The target is a DUF3107 domain-containing protein from Deinococcus, possibly represented here by a single domain. The binding site lies mostly on its strands and partly on loops, and is rich in both positive and negative side chains.

Target sequence: MTTKLRIIQIDREEIVIKAATDQVIAEAREAMTSAQGVLTLEKKGWVYHLAGRHIIRLEVEHEDEQDEQKA

The starting binder is an antibody Fv: VH: QVQLQQSGPRLVRPSQTLSLTCAISGDSINKRHNYWSWIRQSPSRGLEWLGRTNARDPDKDDYAVSVKSRITVNPDTSRNQFTLQLNSVTPEDTALYYCARVNGSHGGLGNAFDYWGQGTLVTVSS VL: QSALTQPASVSGSPGQSITISCTGTSSDGVRYDEVSWYQQHPDKAPKVLLYEVSKRPSGVSSRFSGSKSGNTASLTISGLQAEDQADYHCSSSLSFGRYVFGGGTKLTVL

Predicted starting complex, target first:
Amino acid sequence: MTTKLRIIQIDREEIVIKAATDQVIAEAREAMTSAQGVLTLEKKGWVYHLAGRHIIRLEVEHEDEQDEQKA
Amino acid sequence: QVQLQQSGPRLVRPSQTLSLTCAISGDSINKRHNYWSWIRQSPSRGLEWLGRTNARDPDKDDYAVSVKSRITVNPDTSRNQFTLQLNSVTPEDTALYYCARVNGSHGGLGNAFDYWGQGTLVTVSS
Amino acid sequence: QSALTQPASVSGSPGQSITISCTGTSSDGVRYDEVSWYQQHPDKAPKVLLYEVSKRPSGVSSRFSGSKSGNTASLTISGLQAEDQADYHCSSSLSFGRYVFGGGTKLTVL
Repeated sequence: MTTKLRIIQIDREEIVIKAATDQVIAEAREAMTSAQGVLTLEKKGWVYHLAGRHIIRLEVEHEDEQDEQKA
Repeated sequence: QVQLQQSGPRLVRPSQTLSLTCAISGDSINKRHNYWSWIRQSPSRGLEWLGRTNARDPDKDDYAVSVKSRITVNPDTSRNQFTLQLNSVTPEDTALYYCARVNGSHGGLGNAFDYWGQGTLVTVSS
Repeated sequence: QSALTQPASVSGSPGQSITISCTGTSSDGVRYDEVSWYQQHPDKAPKVLLYEVSKRPSGVSSRFSGSKSGNTASLTISGLQAEDQADYHCSSSLSFGRYVFGGGTKLTVL
């Protein structure tokens, strides 16, 4: 079982993590709860530092591994 | 002015693959806030969203559960167009197919479909 | 069957106000703050009337207004005119960029 995380920001920008760990999800929630919270993510060779106050929603979905593998 | 122009066959036999193309003018397929969808309409099911693609980030692509196992939506940035492929069609896939845009930028309409193609009636029949 | 329920038809006389409902359930995963409404005349593609419940795109008449309460969104058309005769569809977001449409409502202007 893998977990997909979608992060939606105030400018409607989305970041999707197809195989998010429980730790990454917990860190995302924590970043949203403090005025100076920062979420650090790595994707496609970039390190992102997201201000938690600019995250408006987290979406979490559990998927079977076969459903996530396309091509 | 943004325009979506559809093309593709109107008759497809059962078990074959339905393929449609949506050509975009007045906008670029490859903008990070542009999401490109296929939607179909039939008398029995009304409007039904099928899937979307974001040409900048395929991780943002997703599909309706009802067709997820049979559908692909592919951007073609070199031709500024995107395609629908729906495999293993049956008569239940007979519908009027639309392509449509969501623009998530501040100048857009949130998650609403602001521009639509003209529609392509596809019949699945022997 | 659609997760969003609309009446199959509504009717009104010119000058009246009518309301079309779009109702789901508490467990449907629908984002009721992101409801949009579309007008569709015969043989035409849908055209967006409202987005994010009540916002009007440029060029859409102020006779079209929207609201929500709980799991119900509503489109109200005031000062009904003959050209308002069309099908009306609600739509909203599900998680992960998925979308759902209501079943549609045929409006007849008497």

Numbering runs sequentially along each chain. Binder residues are marked VH or VL, and unmarked residues belong to the target. All contacts and outcomes come from scoring the interfaces of computer-predicted structures, not from measurement.

At the start, VH D57 and VH D59 form salt bridges with target K43, and VH K60 pairs with E13. VL F96 lies against K4, L5, R6, E59, V60 and E61. Each trial modifies the best design so far and is compared with it.

## Trial 1: VH S105W

VH S105W, in CDR-H3, leaves computed binding about the same. The serine's backbone hydrogen-bonds to target R12, whereas tryptophan only grazes that residue. The large ring finds little to rest on, and serine stays.

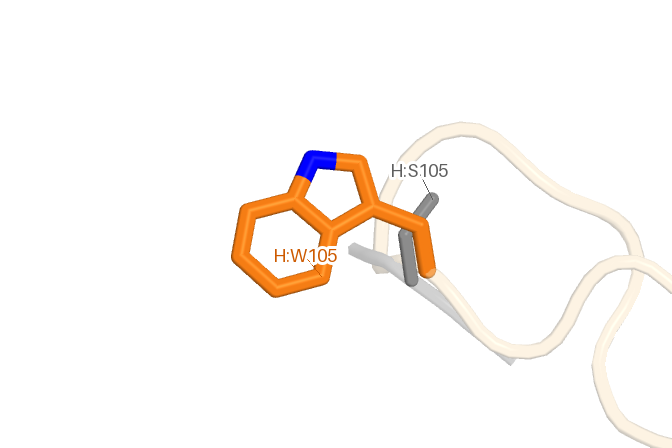
VH S105W, with the old side chain gray and the new one orange; target residues, blue in close-ups, are too distant to appear here. Throughout, dashed lines are the polar contacts of just the one model drawn; the text counts only contacts that most of the models share.

## Trial 2: VH S105K

With VH S105K, the design ranks about level, so the substitution is not kept. The backbone hydrogen bond to R12 survives, but lysine's charge finds no partner on the target. Elsewhere, VL S95 loses contact with E59.

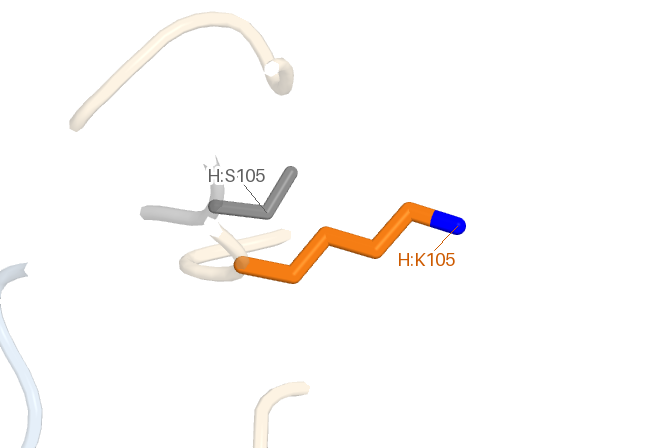
VH S105K, with no target residue near enough to draw.

## Trial 3: VH S105P

VH S105P makes no clear difference to predicted binding. Proline trades the backbone hydrogen bond for packing against D11 and R12, and VL E34 gains a salt bridge to R12. The exchange seems to balance out, and serine remains.

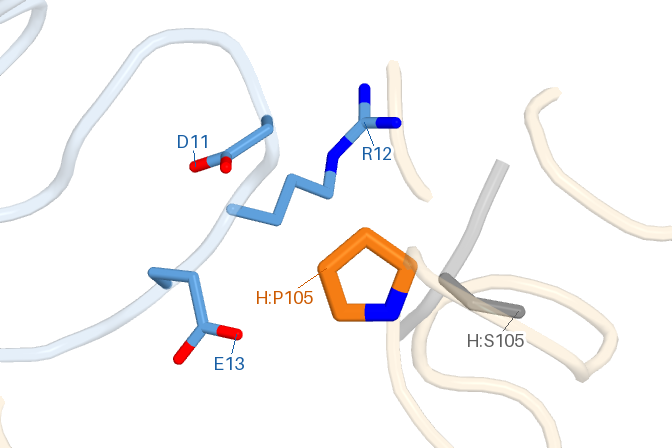
VH S105P beside target D11, R12 and E13.

## Trial 4: VH R32K

VH R32K, in CDR-H1, is about equal by the score. Arginine forms a salt bridge with E13, which the shorter lysine hardly reaches. That bridge apparently contributes little, and the starting design is retained.

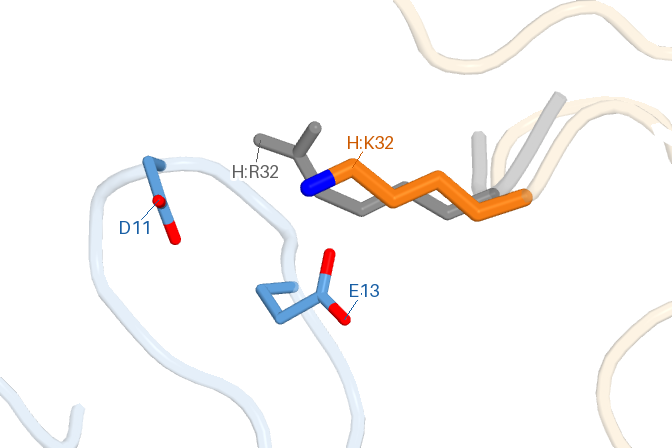
VH R32K near target D11 and E13.

## Trial 5: VH P58D

VH P58D, in CDR-H2, is predicted to boost binding. Proline only brushes K44, while aspartate forms a salt bridge with it. The loop now presents an acidic run, VH D57 to VH D59, to target K43 and K44. This charge match probably outweighs the loss of the VH H33 hydrogen bond to E13 and the VL S95 contact with E59. The substitution is carried forward.

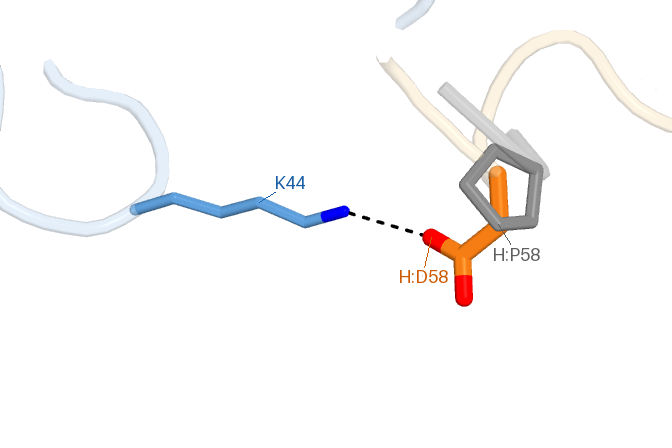
VH P58D with target K44.

## Trial 6: VL G97D

With VL G97D, in CDR-L3, computed binding goes down. Glycine lightly touches R6, and aspartate finds no lasting partner. Next door, VL F96 loses its packing against K4, L5 and R6, although VH H33 regains its hydrogen bond to E13. Glycine may allow the loop shape that seats the phenylalanine, and it stays.

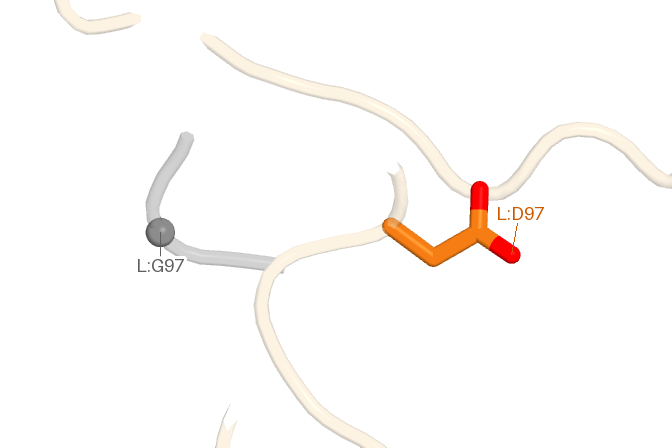
VL G97D, with the old binder overlaid on the new pose and no target residue close enough to show.

## Trial 7: VH H33F

VH H33F, in CDR-H1, ranks better. Histidine makes only marginal contact with E13 in the best design so far, whereas phenylalanine rests against R12 and E13. Charged side chains have nonpolar carbon stems, which a hydrophobic ring may cover more favorably. The substitution joins VH P58D.

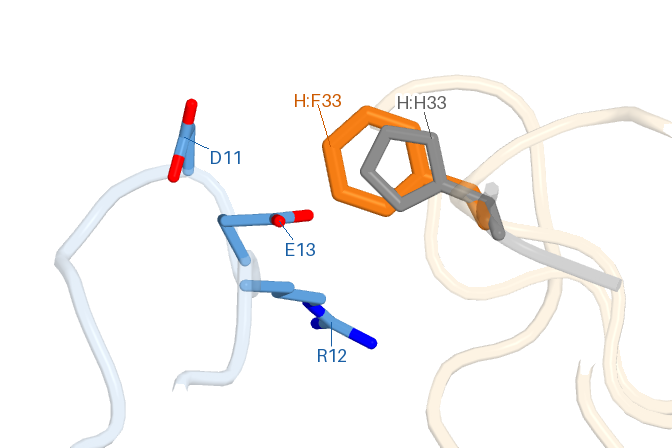
VH H33F alongside target D11, R12 and E13.

## Trial 8: VH G104T, VH H106L and VH N111Y

When CDR-H3 receives VH G104T, VH H106L and VH N111Y together, predicted binding is stronger. The old glycine and asparagine only skim R12, but threonine and tyrosine pack against it. Neither histidine nor leucine at VH 106 holds a target contact. VH F33 gives up R12, and VL S95 returns to E59.

Closer packing around R12 is a plausible cause, though this trial cannot credit any single substitution. All three are carried forward.

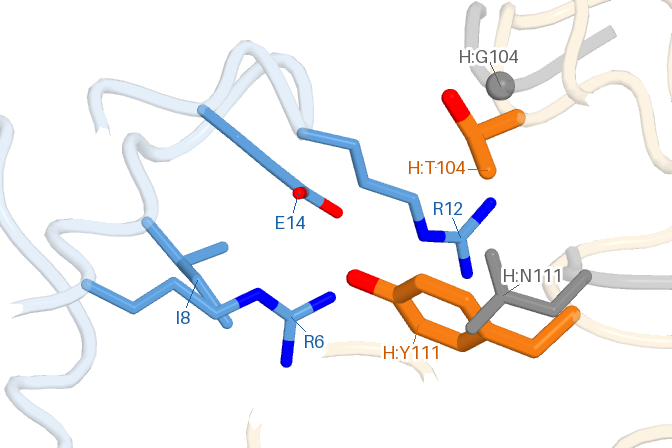
VH N111Y and VH G104T with target R6, I8, R12 and E14.

## Trial 9: VL R31K

VL R31K, in CDR-L1, leaves the ranking essentially unchanged. Lysine, like arginine, lies against R57 and puts a positive charge beside another. VL E34 picks up a salt bridge to R57 without evident benefit, and the substitution is set aside.

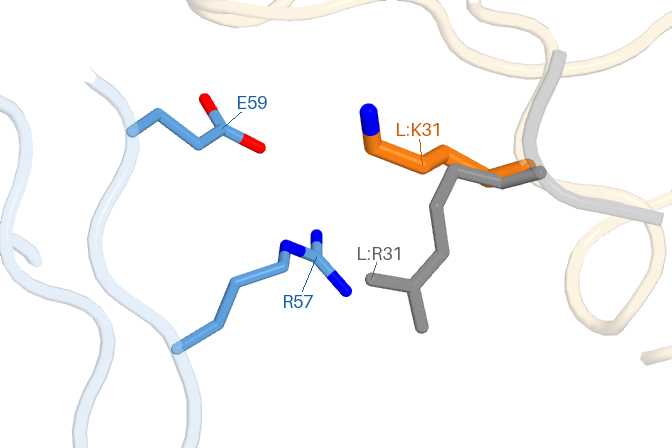
VL R31K near target R57 and E59.

## Trial 10: VH F33H, VH Y35N and VH D59E

Combining VH F33H and VH Y35N in CDR-H1 with VH D59E in CDR-H2 sends computed binding sharply down. Histidine barely reaches D11 and E13, where phenylalanine packs, and asparagine loses tyrosine's faint contact with E14. Glutamate keeps aspartate's contact with K18 and salt bridge to K43 but loses V16 and K44, suggesting that length matters as well as charge.

VH R32 gains a salt bridge to E13, while VL S95 leaves E59. The damage cannot be assigned to one substitution, and none is kept.

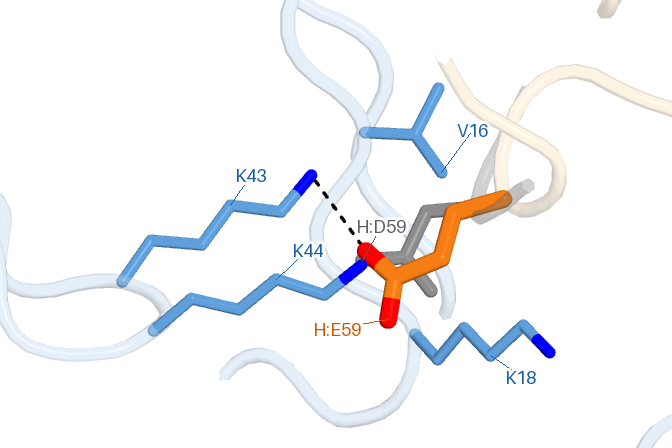
VH D59E among target V16, K18, K43 and K44.

## Trial 11: VH S105D

Predicted binding holds roughly steady with VH S105D. Serine now only grazes R12, and aspartate makes no stable contact despite its complementary charge. VL E34 gains a salt bridge to R57. Serine stays, at a position that appears indifferent to the side chains tried.

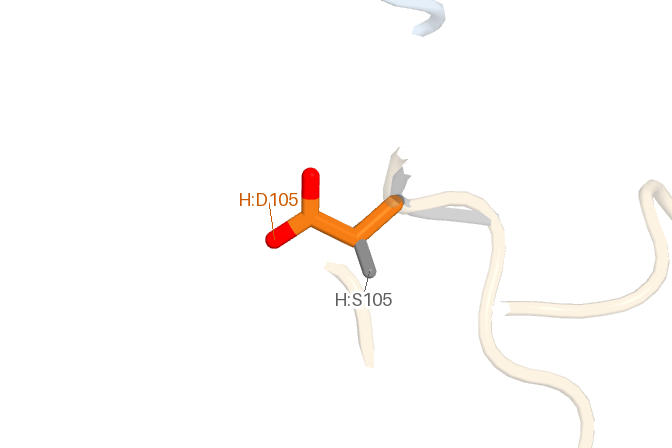
VH S105D, with no target residue within drawing distance.

## Trial 12: VH K60N, VL E52W and VL S95K

VH K60N in CDR-H2, VL E52W in CDR-L2 and VL S95K in CDR-L3 together rank about the same as the best design so far. Asparagine keeps the hydrogen bond to the E14 backbone but loses the E14 packing and E13 salt bridge. Tryptophan replaces a salt bridge to R12 with packing, and the new lysine keeps contact with E59 while hydrogen-bonding to the V60 backbone.

Elsewhere, VH F33 meets R12 as VH T104 and VH Y111 release it. VH R32 pairs with E13, and VL E34 with R57. Gains and losses may cancel, and the set is not adopted.

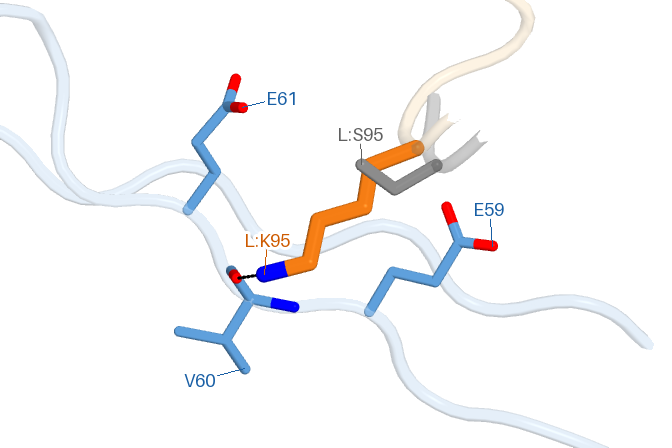
VL S95K beside target E59, V60 and E61.

## Trial 13: VH F33A, VH D58N and VL G97E

The design with VH F33A, VH D58N and VL G97E is far inferior by the score. None of the new residues holds onto the target: alanine loses the packing against D11 and E13, asparagine the K44 salt bridge, and glutamate the slight touch on R6.

The binder also shifts position. VH D62 switches from K4 to R6, VH K60 moves its hydrogen bonding from E14 to R6, VH K68 pairs with E61, and VL R31 comes off R57. These new contacts evidently do not compensate, and the set is discarded.

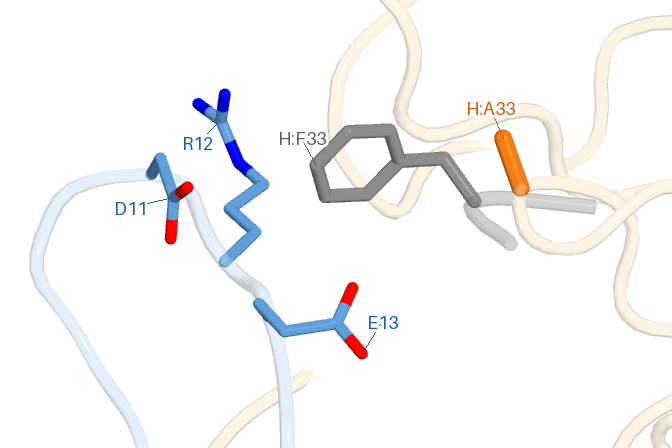
VH F33A with target D11, R12 and E13.

## Trial 14: VH Y111D

VH Y111D is predicted to diminish binding. Tyrosine's packing against R12 gives way to a salt bridge, and VH F33 regains contact with R12. Opposite charges look attractive, but pairing them means shedding bound water. This single substitution suggests that a broad ring suits the spot better, so tyrosine stays.

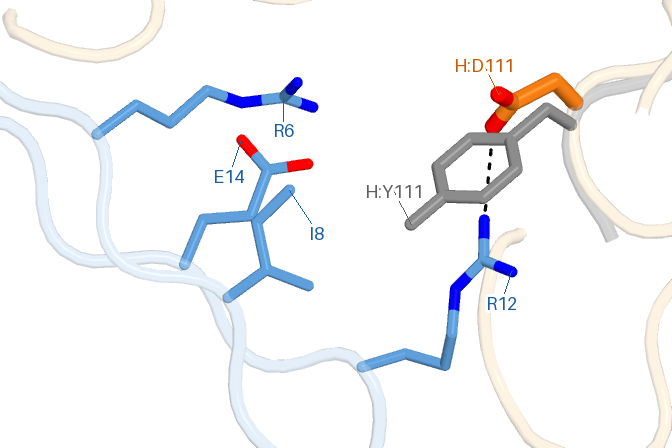
VH Y111D near target R6, I8, R12 and E14.

## Trial 15: VH D58E, VH Y111Q and VL R98H

With VH D58E, VH Y111Q and VL R98H, predicted binding is much weaker. Glutamate only brushes K44, where aspartate forms a salt bridge. Glutamine loses tyrosine's hold on R12, and VH T104 lets go too. In CDR-L3, histidine escapes arginine's like-charge approach to K4 but forfeits the E61 salt bridge. Any of these losses could contribute, and the set is dropped.

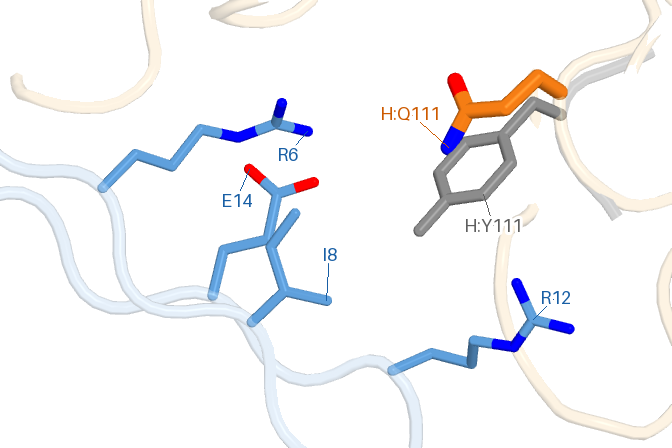
VH Y111Q with target R6, I8, R12 and E14.

## Trial 16: VH Y35T, VH G110S and VL R31N

Together, VH Y35T, VH G110S and VL R31N rank far worse. Threonine loses tyrosine's light contact with E14. Asparagine removes the like charge beside R57 but also the packing there. VH F33 leaves D11, and VH R52 loses its E14 salt bridge along with its like-charge approach to R6.

There are gains too: the new CDR-H3 serine hydrogen-bonds to R12, which glycine only skims, and so does the VH S105 backbone. VH R32 pairs with E13, and VH L106 meets D11. The contacts alone do not explain so large a fall, and none of the substitutions is kept.

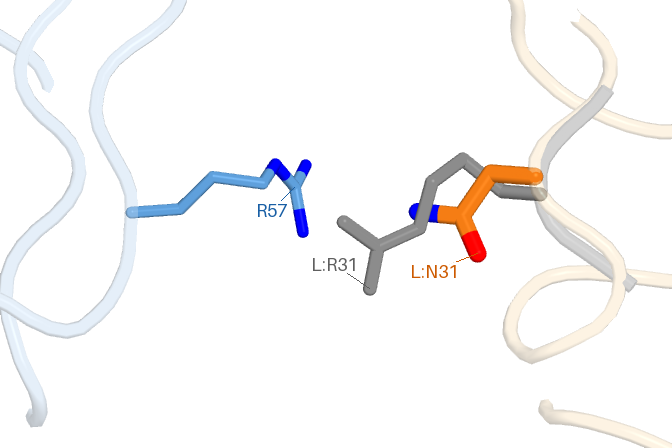
VL R31N beside target R57.

## The resulting design

The overall best is the design from trial 8, carrying VH H33F, VH P58D, VH G104T, VH H106L and VH N111Y, with VL unchanged. It ranks far better than the start, and its interface is predicted with moderate confidence.

Final sequence: VH: QVQLQQSGPRLVRPSQTLSLTCAISGDSINKRFNYWSWIRQSPSRGLEWLGRTNARDDDKDDYAVSVKSRITVNPDTSRNQFTLQLNSVTPEDTALYYCARVNTSLGGLGYAFDYWGQGTLVTVSS VL: QSALTQPASVSGSPGQSITISCTGTSSDGVRYDEVSWYQQHPDKAPKVLLYEVSKRPSGVSSRFSGSKSGNTASLTISGLQAEDQADYHCSSSLSFGRYVFGGGTKLTVL

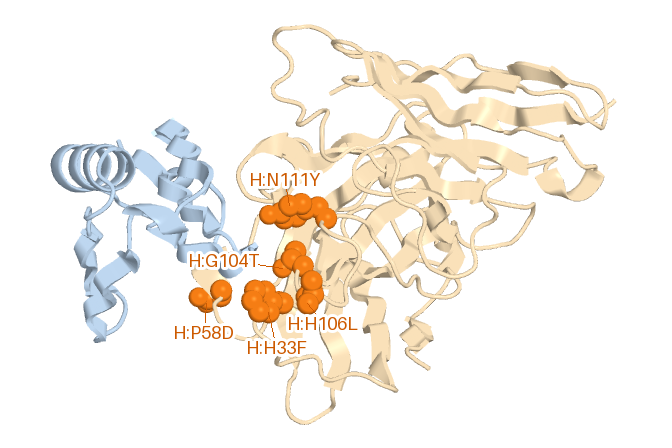
The whole final complex, with the target pale blue, the binder pale orange and side chains that differ from the start as orange spheres.

## What this target wants

The predictions favor short acidic side chains at VH 57 to 59, facing target K43 and K44. Around D11, R12 and E13, they favor aromatic packing despite the charged surface: phenylalanine at VH 33 and tyrosine at VH 111. VH T104 also lies against R12, though its own contribution is untested.

The modelled interface further rests on the ring of VL F96, with glycine beside it at VL 97. Charge pairs complete it: VH R52 with E14, VH K60 with E13, VH D62 with K4, VL E52 with R12, and VL R98 with E61. VH 105 tolerates varied side chains without predicted gain.

The predictions argue against acidic residues at VL 97 and against trading the VH 111 ring for a salt bridge. Replacing VH F33 or VH Y35, or lengthening VH D58 or VH D59 to glutamate, also looks risky, although that evidence comes mostly from combined substitutions.